# Shaping a minibinder against a bacterial hemerythrin-like protein

The target is a bacterial hemerythrin-like domain-containing protein: MADFDTLYEQNHRIGEMANVLSFLIKDRQMCDADITCKLFFQYVNAVNEHLDLEERTLYKPLLTHSATRKLAENFLGGSAEIKRVFKQYVRHWCKNNELHIKDHQEFLDDTNKMFELIWNRIVDESEKLYPAVKKAEARAA

The starting design is a minibinder of 94 residues: MIFFRKKEEKKELRRKWYEVKPELRKIIKEVIKKHLDEPPDELLEEIEKIYEEKVEAKFPDLDEDEKLFFFIEFLILFAHVYLEELEKYKKKKR

The two are predicted to dock like this:
Amino acid sequence: MADFDTLYEQNHRIGEMANVLSFLIKDRQMCDADITCKLFFQYVNAVNEHLDLEERTLYKPLLTHSATRKLAENFLGGSAEIKRVFKQYVRHWCKNNELHIKDHQEFLDDTNKMFELIWNRIVDESEKLYPAVKKAEARAA
Amino acid sequence: MIFFRKKEEKKELRRKWYEVKPELRKIIKEVIKKHLDEPPDELLEEIEKIYEEKVEAKFPDLDEDEKLFFFIEFLILFAHVYLEELEKYKKKKR
């Protein structure tokens, strides 16, 4: 049984963390701040935990119905791709749980692309994934 | 991880934040203005001390989720004030 209150709060918090990080990373000196690094890794952990919770709780009823199977497969594929991109991003910009920024503009560009990727996923979840799961759970009840 | 509980608990937590936010804004602004011409090390030490003394000490019974809520709200406030003051400072230097 999906816990949509938790999922919505995770999405909201992920968005808030991205907004704060977007302000902080514009200043090169703030990118080295302990506060920025702590928030950055909280963001990374929050996204991973959110996707893991969805994988544990949302997709089974969608995969068993022909009408929703493609939707579920698309979101599962997107989740796997986001995790892969996230791991590559962290490997590139992080060492020993610290940000290592040699080119600030390149870091901003990569980070903003990642924030947009996650934001677009969050919107798609609210507009497409969660309504489909709620509908599937209501039919099963 | 950050989980907000029921709507009612979130409202109460936000109300507590708004009780302290105006004083925090004033303190943060003054500390930022003192350090705009300097490397950020001392600014960040003072900002972390403000959080410890004015937020954590004021709400000693917060659980992990509540502590994270206040930490993020504090960082949002800091970031907004910092960018505002930095922009004002740059205009004066022109």
């Amino acid at each position: 049984m999906a816990d949509f209150d938790t999922l919505y709060e995770q999405n909201h918090r992920i968005g808030e963390m991205a907004n704060v990080l977007s302000f902080l990373i514009k200043d090169r000196q703030m990118c080295d701040a302990d506060i920025t690094c702590k928030l950055f890794f909280q963001y990374v952990n929050a996204v991973n935990e959110h996707l893991d919770l969805e994988e544990r709780t949302l997709y089974k009823p969608l995969l068993t119905h022909s009408a929703t199977r493609k939707l579920a497969e698309n979101f599962l594929g997107g989740s796997a791709e986001i995790k892969r991109v996230f791991k590559q991003y962290v490997r590139h910009w992080c060492k020993n749980n610290e940000l290592h920024i040699k080119d600030h503009q390149e870091f901003l560009d990569d980070t903003n692309k990642m924030f947009e990727l996650i934001w677009n996923r969050i919107v798609d979840e609210s507009e497409k994934l969660y309504p489909a799961v709620k509908k599937a759970e209501a039919r099963a009840a | 991880m950050i989980f907000f509980r029921k709507k009612e608990e979130k409202k109460e937590l936000r109300r507590k934040w708004y009780e302290v936010k105006p004083e925090l804004r004033k303190i943060i602004k003054e500390v930022i203005k003192k350090h705009l011409d300097e490397p950020p090390d001392e600014l960040l030490e003072e900002i972390e001390k403000i959080y410890e003394e004015k937020v954590e000490a004021k709400f000693p019974d917060l659980d992990e989720d509540e502590k994270l809520f206040f930490f993020i709200e504090f960082l949002i406030l800091f970031a907004h004030v910092y960018l505002e003051e930095l922009e004002k400072y740059k205009k004066k230097k022109r």

The site is mostly helical. The target's Met17, Val20, Phe23, Met30, Ile35 and Leu39 offer nonpolar surface, while its Glu9, Arg13, Glu16, Asp34 and Glu49 bring charges that need either water or a polar partner.

Every structure and binding outcome described here is computed, not measured. The starting design, which is the first running best, cannot be placed reliably on the target.

## Step 1: Phe78Tyr

Phe78Tyr weakens predicted binding and is dropped. It adds a hydroxyl to a ring in the binder's third helix. Neither version has a dependable pose, so contacts cannot explain the loss.

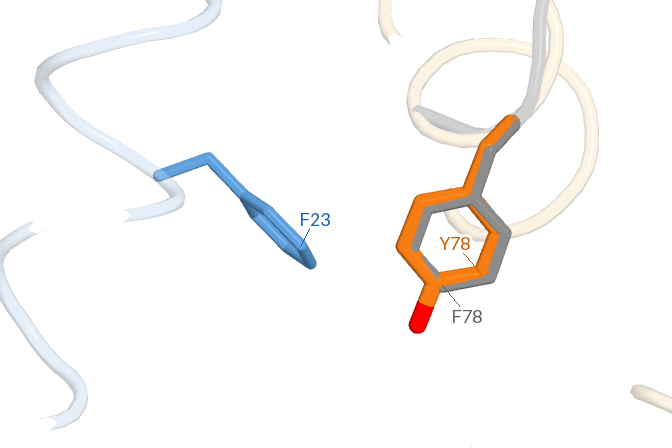
Phe78Tyr near target Phe23, with the old binder overlaid on the new pose, the old side chain gray, the new one orange and the target blue. Dashes in these pictures mark polar contacts in a single prediction; the discussion ignores those that don't recur across predictions.

## Step 2: Glu48Asp

With Glu48Asp, predicted binding is about the same. This second-helix side chain keeps its charge and loses one methylene, and the binder's placement stays uncertain. Glutamate is retained.

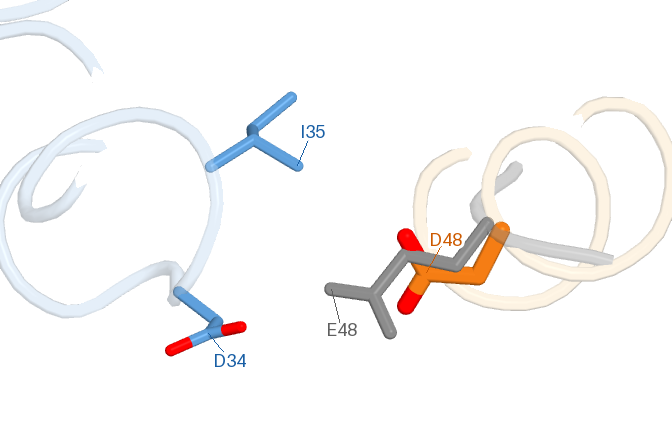
Glu48Asp with target Asp34 and Ile35.

## Step 3: Ile2Glu

Ile2Glu makes no appreciable difference to predicted binding and is not kept. An acid replaces a branched hydrocarbon in the binder's N-terminal loop, but no clear binding mode emerges.

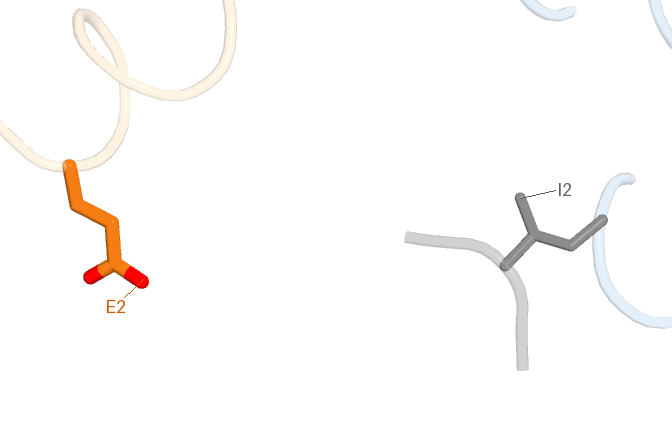
Ile2Glu in overlay, with no target residue near enough to draw.

## Step 4: Tyr82Phe

Predicted binding is weaker with Tyr82Phe, so tyrosine stays. The mutation removes a hydroxyl from the third helix. Without a trustworthy pose, the loss cannot be assigned to any particular hydrogen bond.

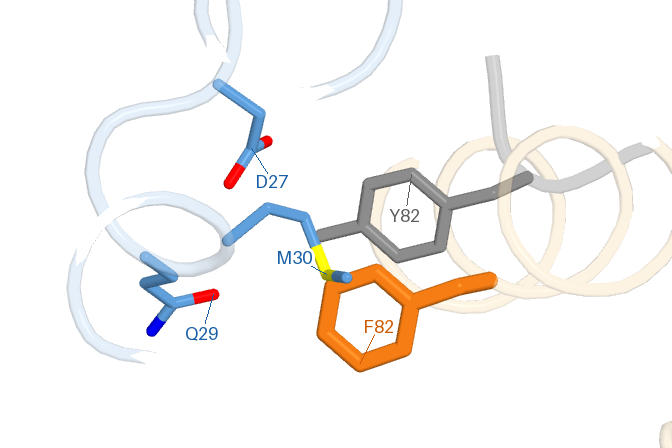
Tyr82Phe with target Asp27, Gln29 and Met30.

## Step 5: Leu75Phe

Leu75Phe leaves predicted binding essentially level and is set aside. This third-helix side chain becomes larger and aromatic while remaining nonpolar, and the complex is still poorly defined.

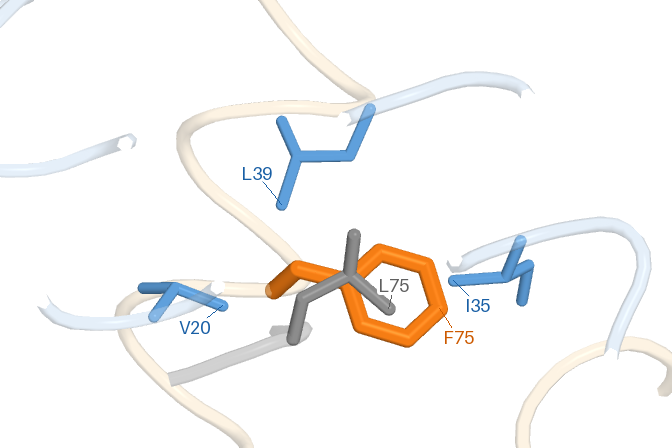
Leu75Phe with target Val20, Ile35 and Leu39.

## Step 6: Ile2Gln

After Ile2Gln, predicted binding is much as before. A neutral amide does no more to settle the pose than the acid did at this loop position, and isoleucine remains.

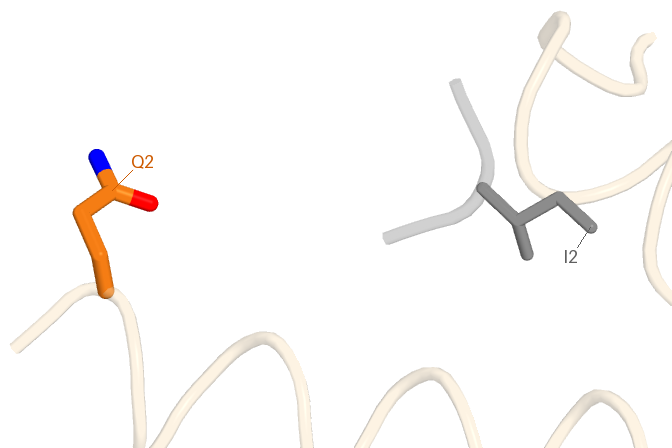
Ile2Gln in overlay, with no target residue in drawing range.

## Step 7: Leu83Trp

Leu83Trp has little effect on predicted binding and is not adopted. The indole offers a broad surface late in the third helix, yet the binder still finds no definite seat.

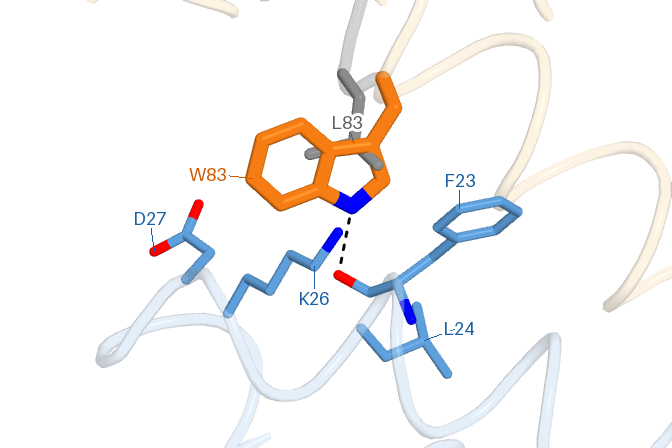
Leu83Trp with target Phe23, Leu24, Lys26 and Asp27.

## Step 8: Phe4Tyr

Predicted binding holds roughly steady with Phe4Tyr. A pose can now be read, with the binder's loop tyrosine resting against target Thr6 and Leu53. These contacts bring no clear advantage, however, and the starting design remains the running best.

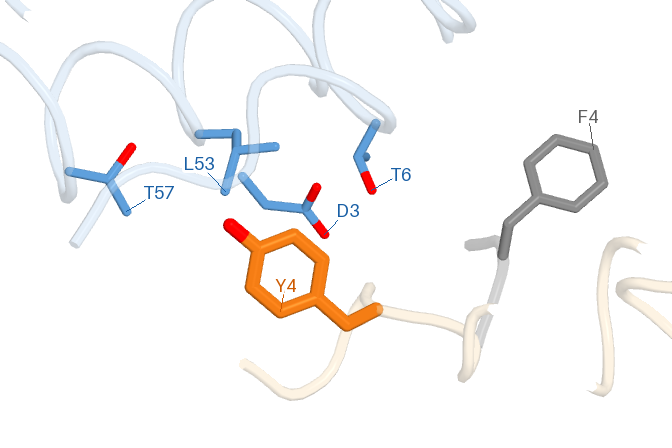
Phe4Tyr in overlay, with target Asp3, Thr6, Leu53 and Thr57.

## Step 9: Met1Ser

Met1Ser strengthens predicted binding and is carried forward. A small polar residue replaces a long nonpolar one at the binder's N terminus. The serine has no persistent target partner, so direct contacts do not account for the gain.

The new running best does have a defined pose, in which binder Leu44 and Leu75 both meet target Ile35, and binder Arg14 forms a salt bridge with target Glu9.

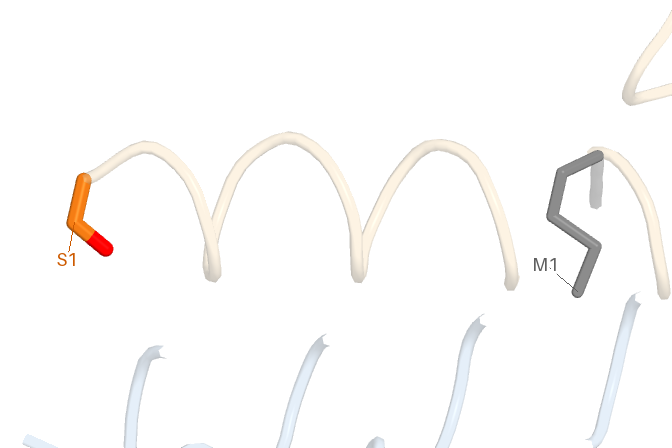
Met1Ser in overlay, with no target residue close enough to show.

## Step 10: Leu44Met

Leu44Met gives weaker predicted binding than the running best and is discarded. The second-helix leucine nestles against target Met30, Ala33 and Ile35, whereas with methionine the pose becomes unreliable. Both residues are nonpolar, which suggests that this patch suits leucine's branched shape better than a longer, more flexible chain.

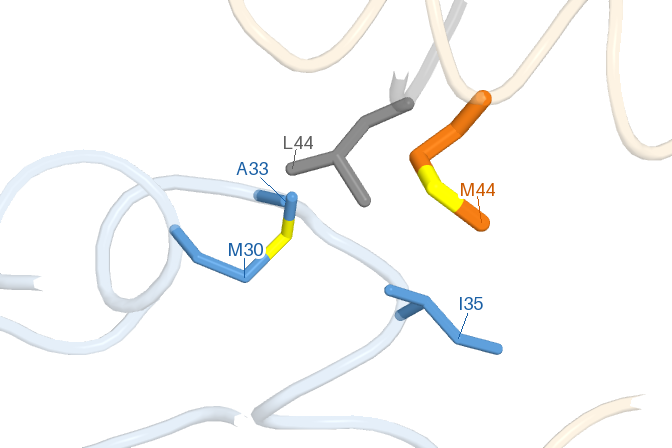
Leu44Met with target Met30, Ala33 and Ile35.

## Step 11: Glu48Lys

With Glu48Lys, predicted binding weakens, and glutamate stays. Binder Glu48 lies close to target Asp34, so reversing its charge might seem a way to turn repulsion into attraction. Instead, the defined pose is lost. The contacts do not explain this, although the acid may have a role within the binder, which would also fit the earlier tolerance of aspartate.

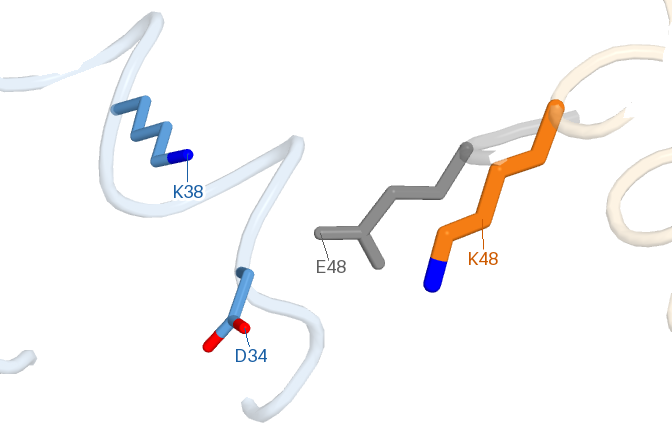
Glu48Lys with target Asp34 and Lys38.

## Step 12: Leu75Glu

Leu75Glu makes predicted binding far weaker and is rejected. The leucine lies against target Ile35 and Leu39, while the glutamate variant has no dependable placement. The likely cost is stripping water from a carboxylate beside hydrocarbon side chains that cannot compensate it.

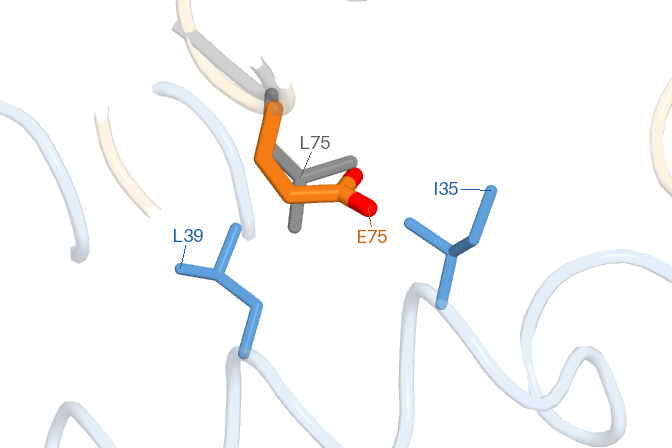
Leu75Glu with target Ile35 and Leu39.

## Step 13: Leu75Val

Predicted binding is far stronger with Leu75Val, which joins Met1Ser in the running best. Valine keeps the contact with target Ile35 but no longer reaches Leu39. Elsewhere, binder Ser1 gains a hydrogen bond to target Glu49, and binder Phe3 settles against target Glu9 and Arg13. The salt bridge from binder Arg14 to target Glu9 disappears.

A smaller nonpolar residue may let the third helix sit differently and bring the N-terminal loop into play. This reading fits both the penalty for glutamate and the lack of benefit from phenylalanine, though the latter was tried before Met1Ser.

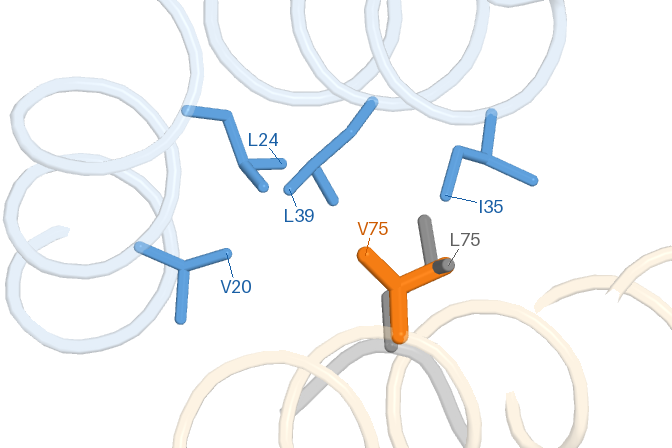
Leu75Val with target Val20, Leu24, Ile35 and Leu39.

## Step 14: Phe3Leu

Phe3Leu sharply weakens predicted binding, so phenylalanine is retained. Its ring spans target Glu9, Gln10 and Arg13, while leucine only grazes target Gln10 and Glu49. Binder Phe4 also loses target Thr6, and binder Ile72 loses target Arg13. The salt bridge between binder Arg14 and target Glu9 returns without making up the difference.

Long polar side chains have methylene stems on which a flat ring can lie. Phenylalanine probably uses this surface to anchor the loop in a way that leucine cannot.

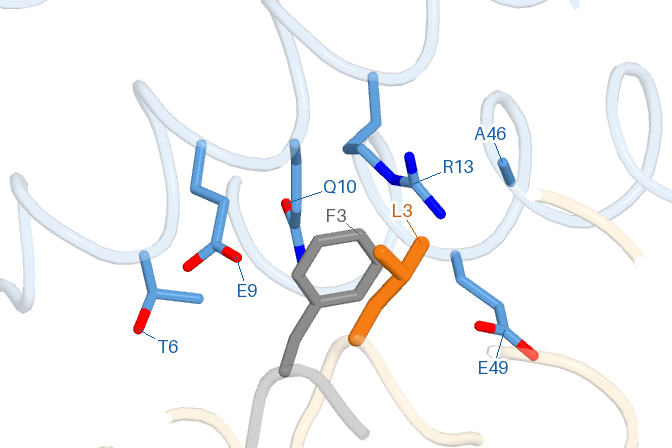
Phe3Leu with target residues including Thr6, Glu9, Gln10, Arg13 and Glu49.

## Step 15: Pro40Arg

Pro40Arg leaves predicted binding about unchanged and is not carried forward. The second-helix proline touches target Gln29 and Met30. Arginine preserves both contacts, adding a salt bridge to target Asp27 and a backbone hydrogen bond with Gln29. The cost of desolvating and ordering a long charged side chain may cancel these additions.

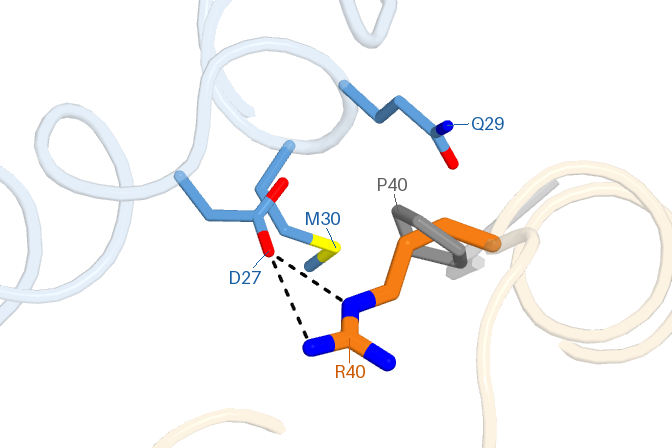
Pro40Arg with target Asp27, Gln29 and Met30.

## Step 16: Ala79Lys

Ala79Lys yields stronger predicted binding and is kept. Alanine in the third helix reaches only target Val20, whereas lysine also lies against Phe23. It forms no salt bridge with the target, so its hydrocarbon stem may be what helps.

The surrounding interface shifts too, and may contribute. Binder Glu48 gains contact with target Ile35, binder Phe69 makes a backbone hydrogen bond to target Arg13, and binder Glu73 approaches the like-charged target Glu16. Binder Leu44, Ile72 and Phe78 lose touch with target Ile35, Leu39 and Met30, respectively.

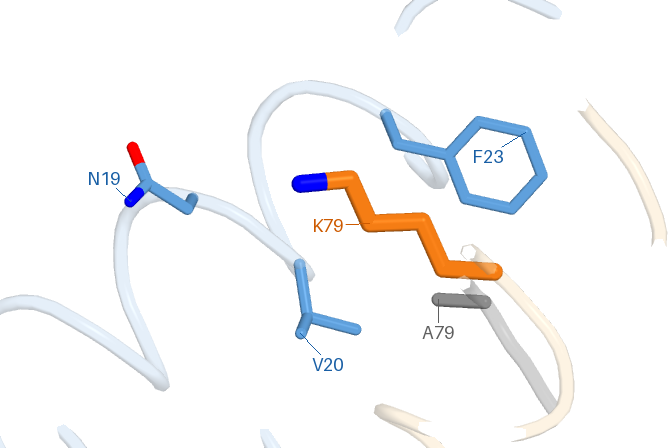
Ala79Lys with target Asn19, Val20 and Phe23.

## The design with Met1Ser, Leu75Val and Ala79Lys

The best design overall carries these three mutations. Its modelled interface is well defined, and its predicted binding is far stronger than that of the starting design.

Its sequence is: SIFFRKKEEKKELRRKWYEVKPELRKIIKEVIKKHLDEPPDELLEEIEKIYEEKVEAKFPDLDEDEKLFFFIEFVILFKHVYLEELEKYKKKKR

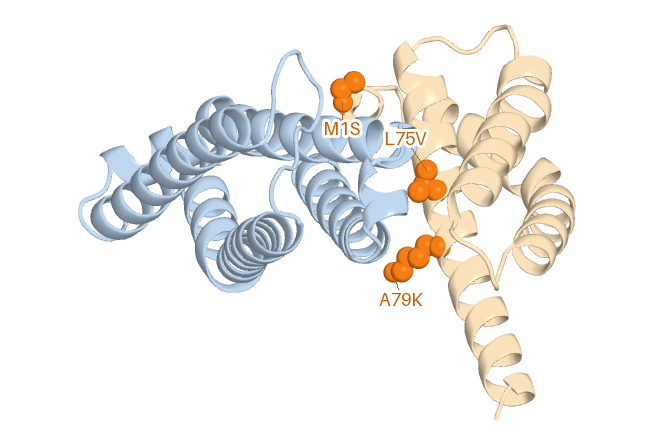
The final complex, with the target pale blue, the binder pale orange and the side chains from Met1Ser, Leu75Val and Ala79Lys as orange spheres.

## What this target wants from a binder

The predictions favor a largely nonpolar helical face. Binder Phe71 covers target Ile35, Lys38 and Leu39; binder Val75, Ile76 and Lys79 end up around target Val20; and binder Phe78, Lys79, Tyr82 and Leu83 gather at target Phe23. Among the residues tried, the preference is for small, nonpolar valine at 75, long lysine at 79, tyrosine at 82 and, in the second helix, branched leucine at 44.

In the binder's N-terminal loop, the predictions favor an aromatic ring at position 3, lying across target Glu9, Gln10 and Arg13, and serine at position 1. Salt bridges from binder Lys10 to target Glu9 and from binder Glu73 to target Arg13 accompany these contacts, though neither is tested by mutation.

The changes to avoid, on these predictions, are an acid at binder position 75, leucine at 3, methionine at 44, lysine at 48 and tyrosine at 78. An added salt bridge at 40 brings no evident benefit, so side-chain fit appears a better guide on this surface than charge pairing alone.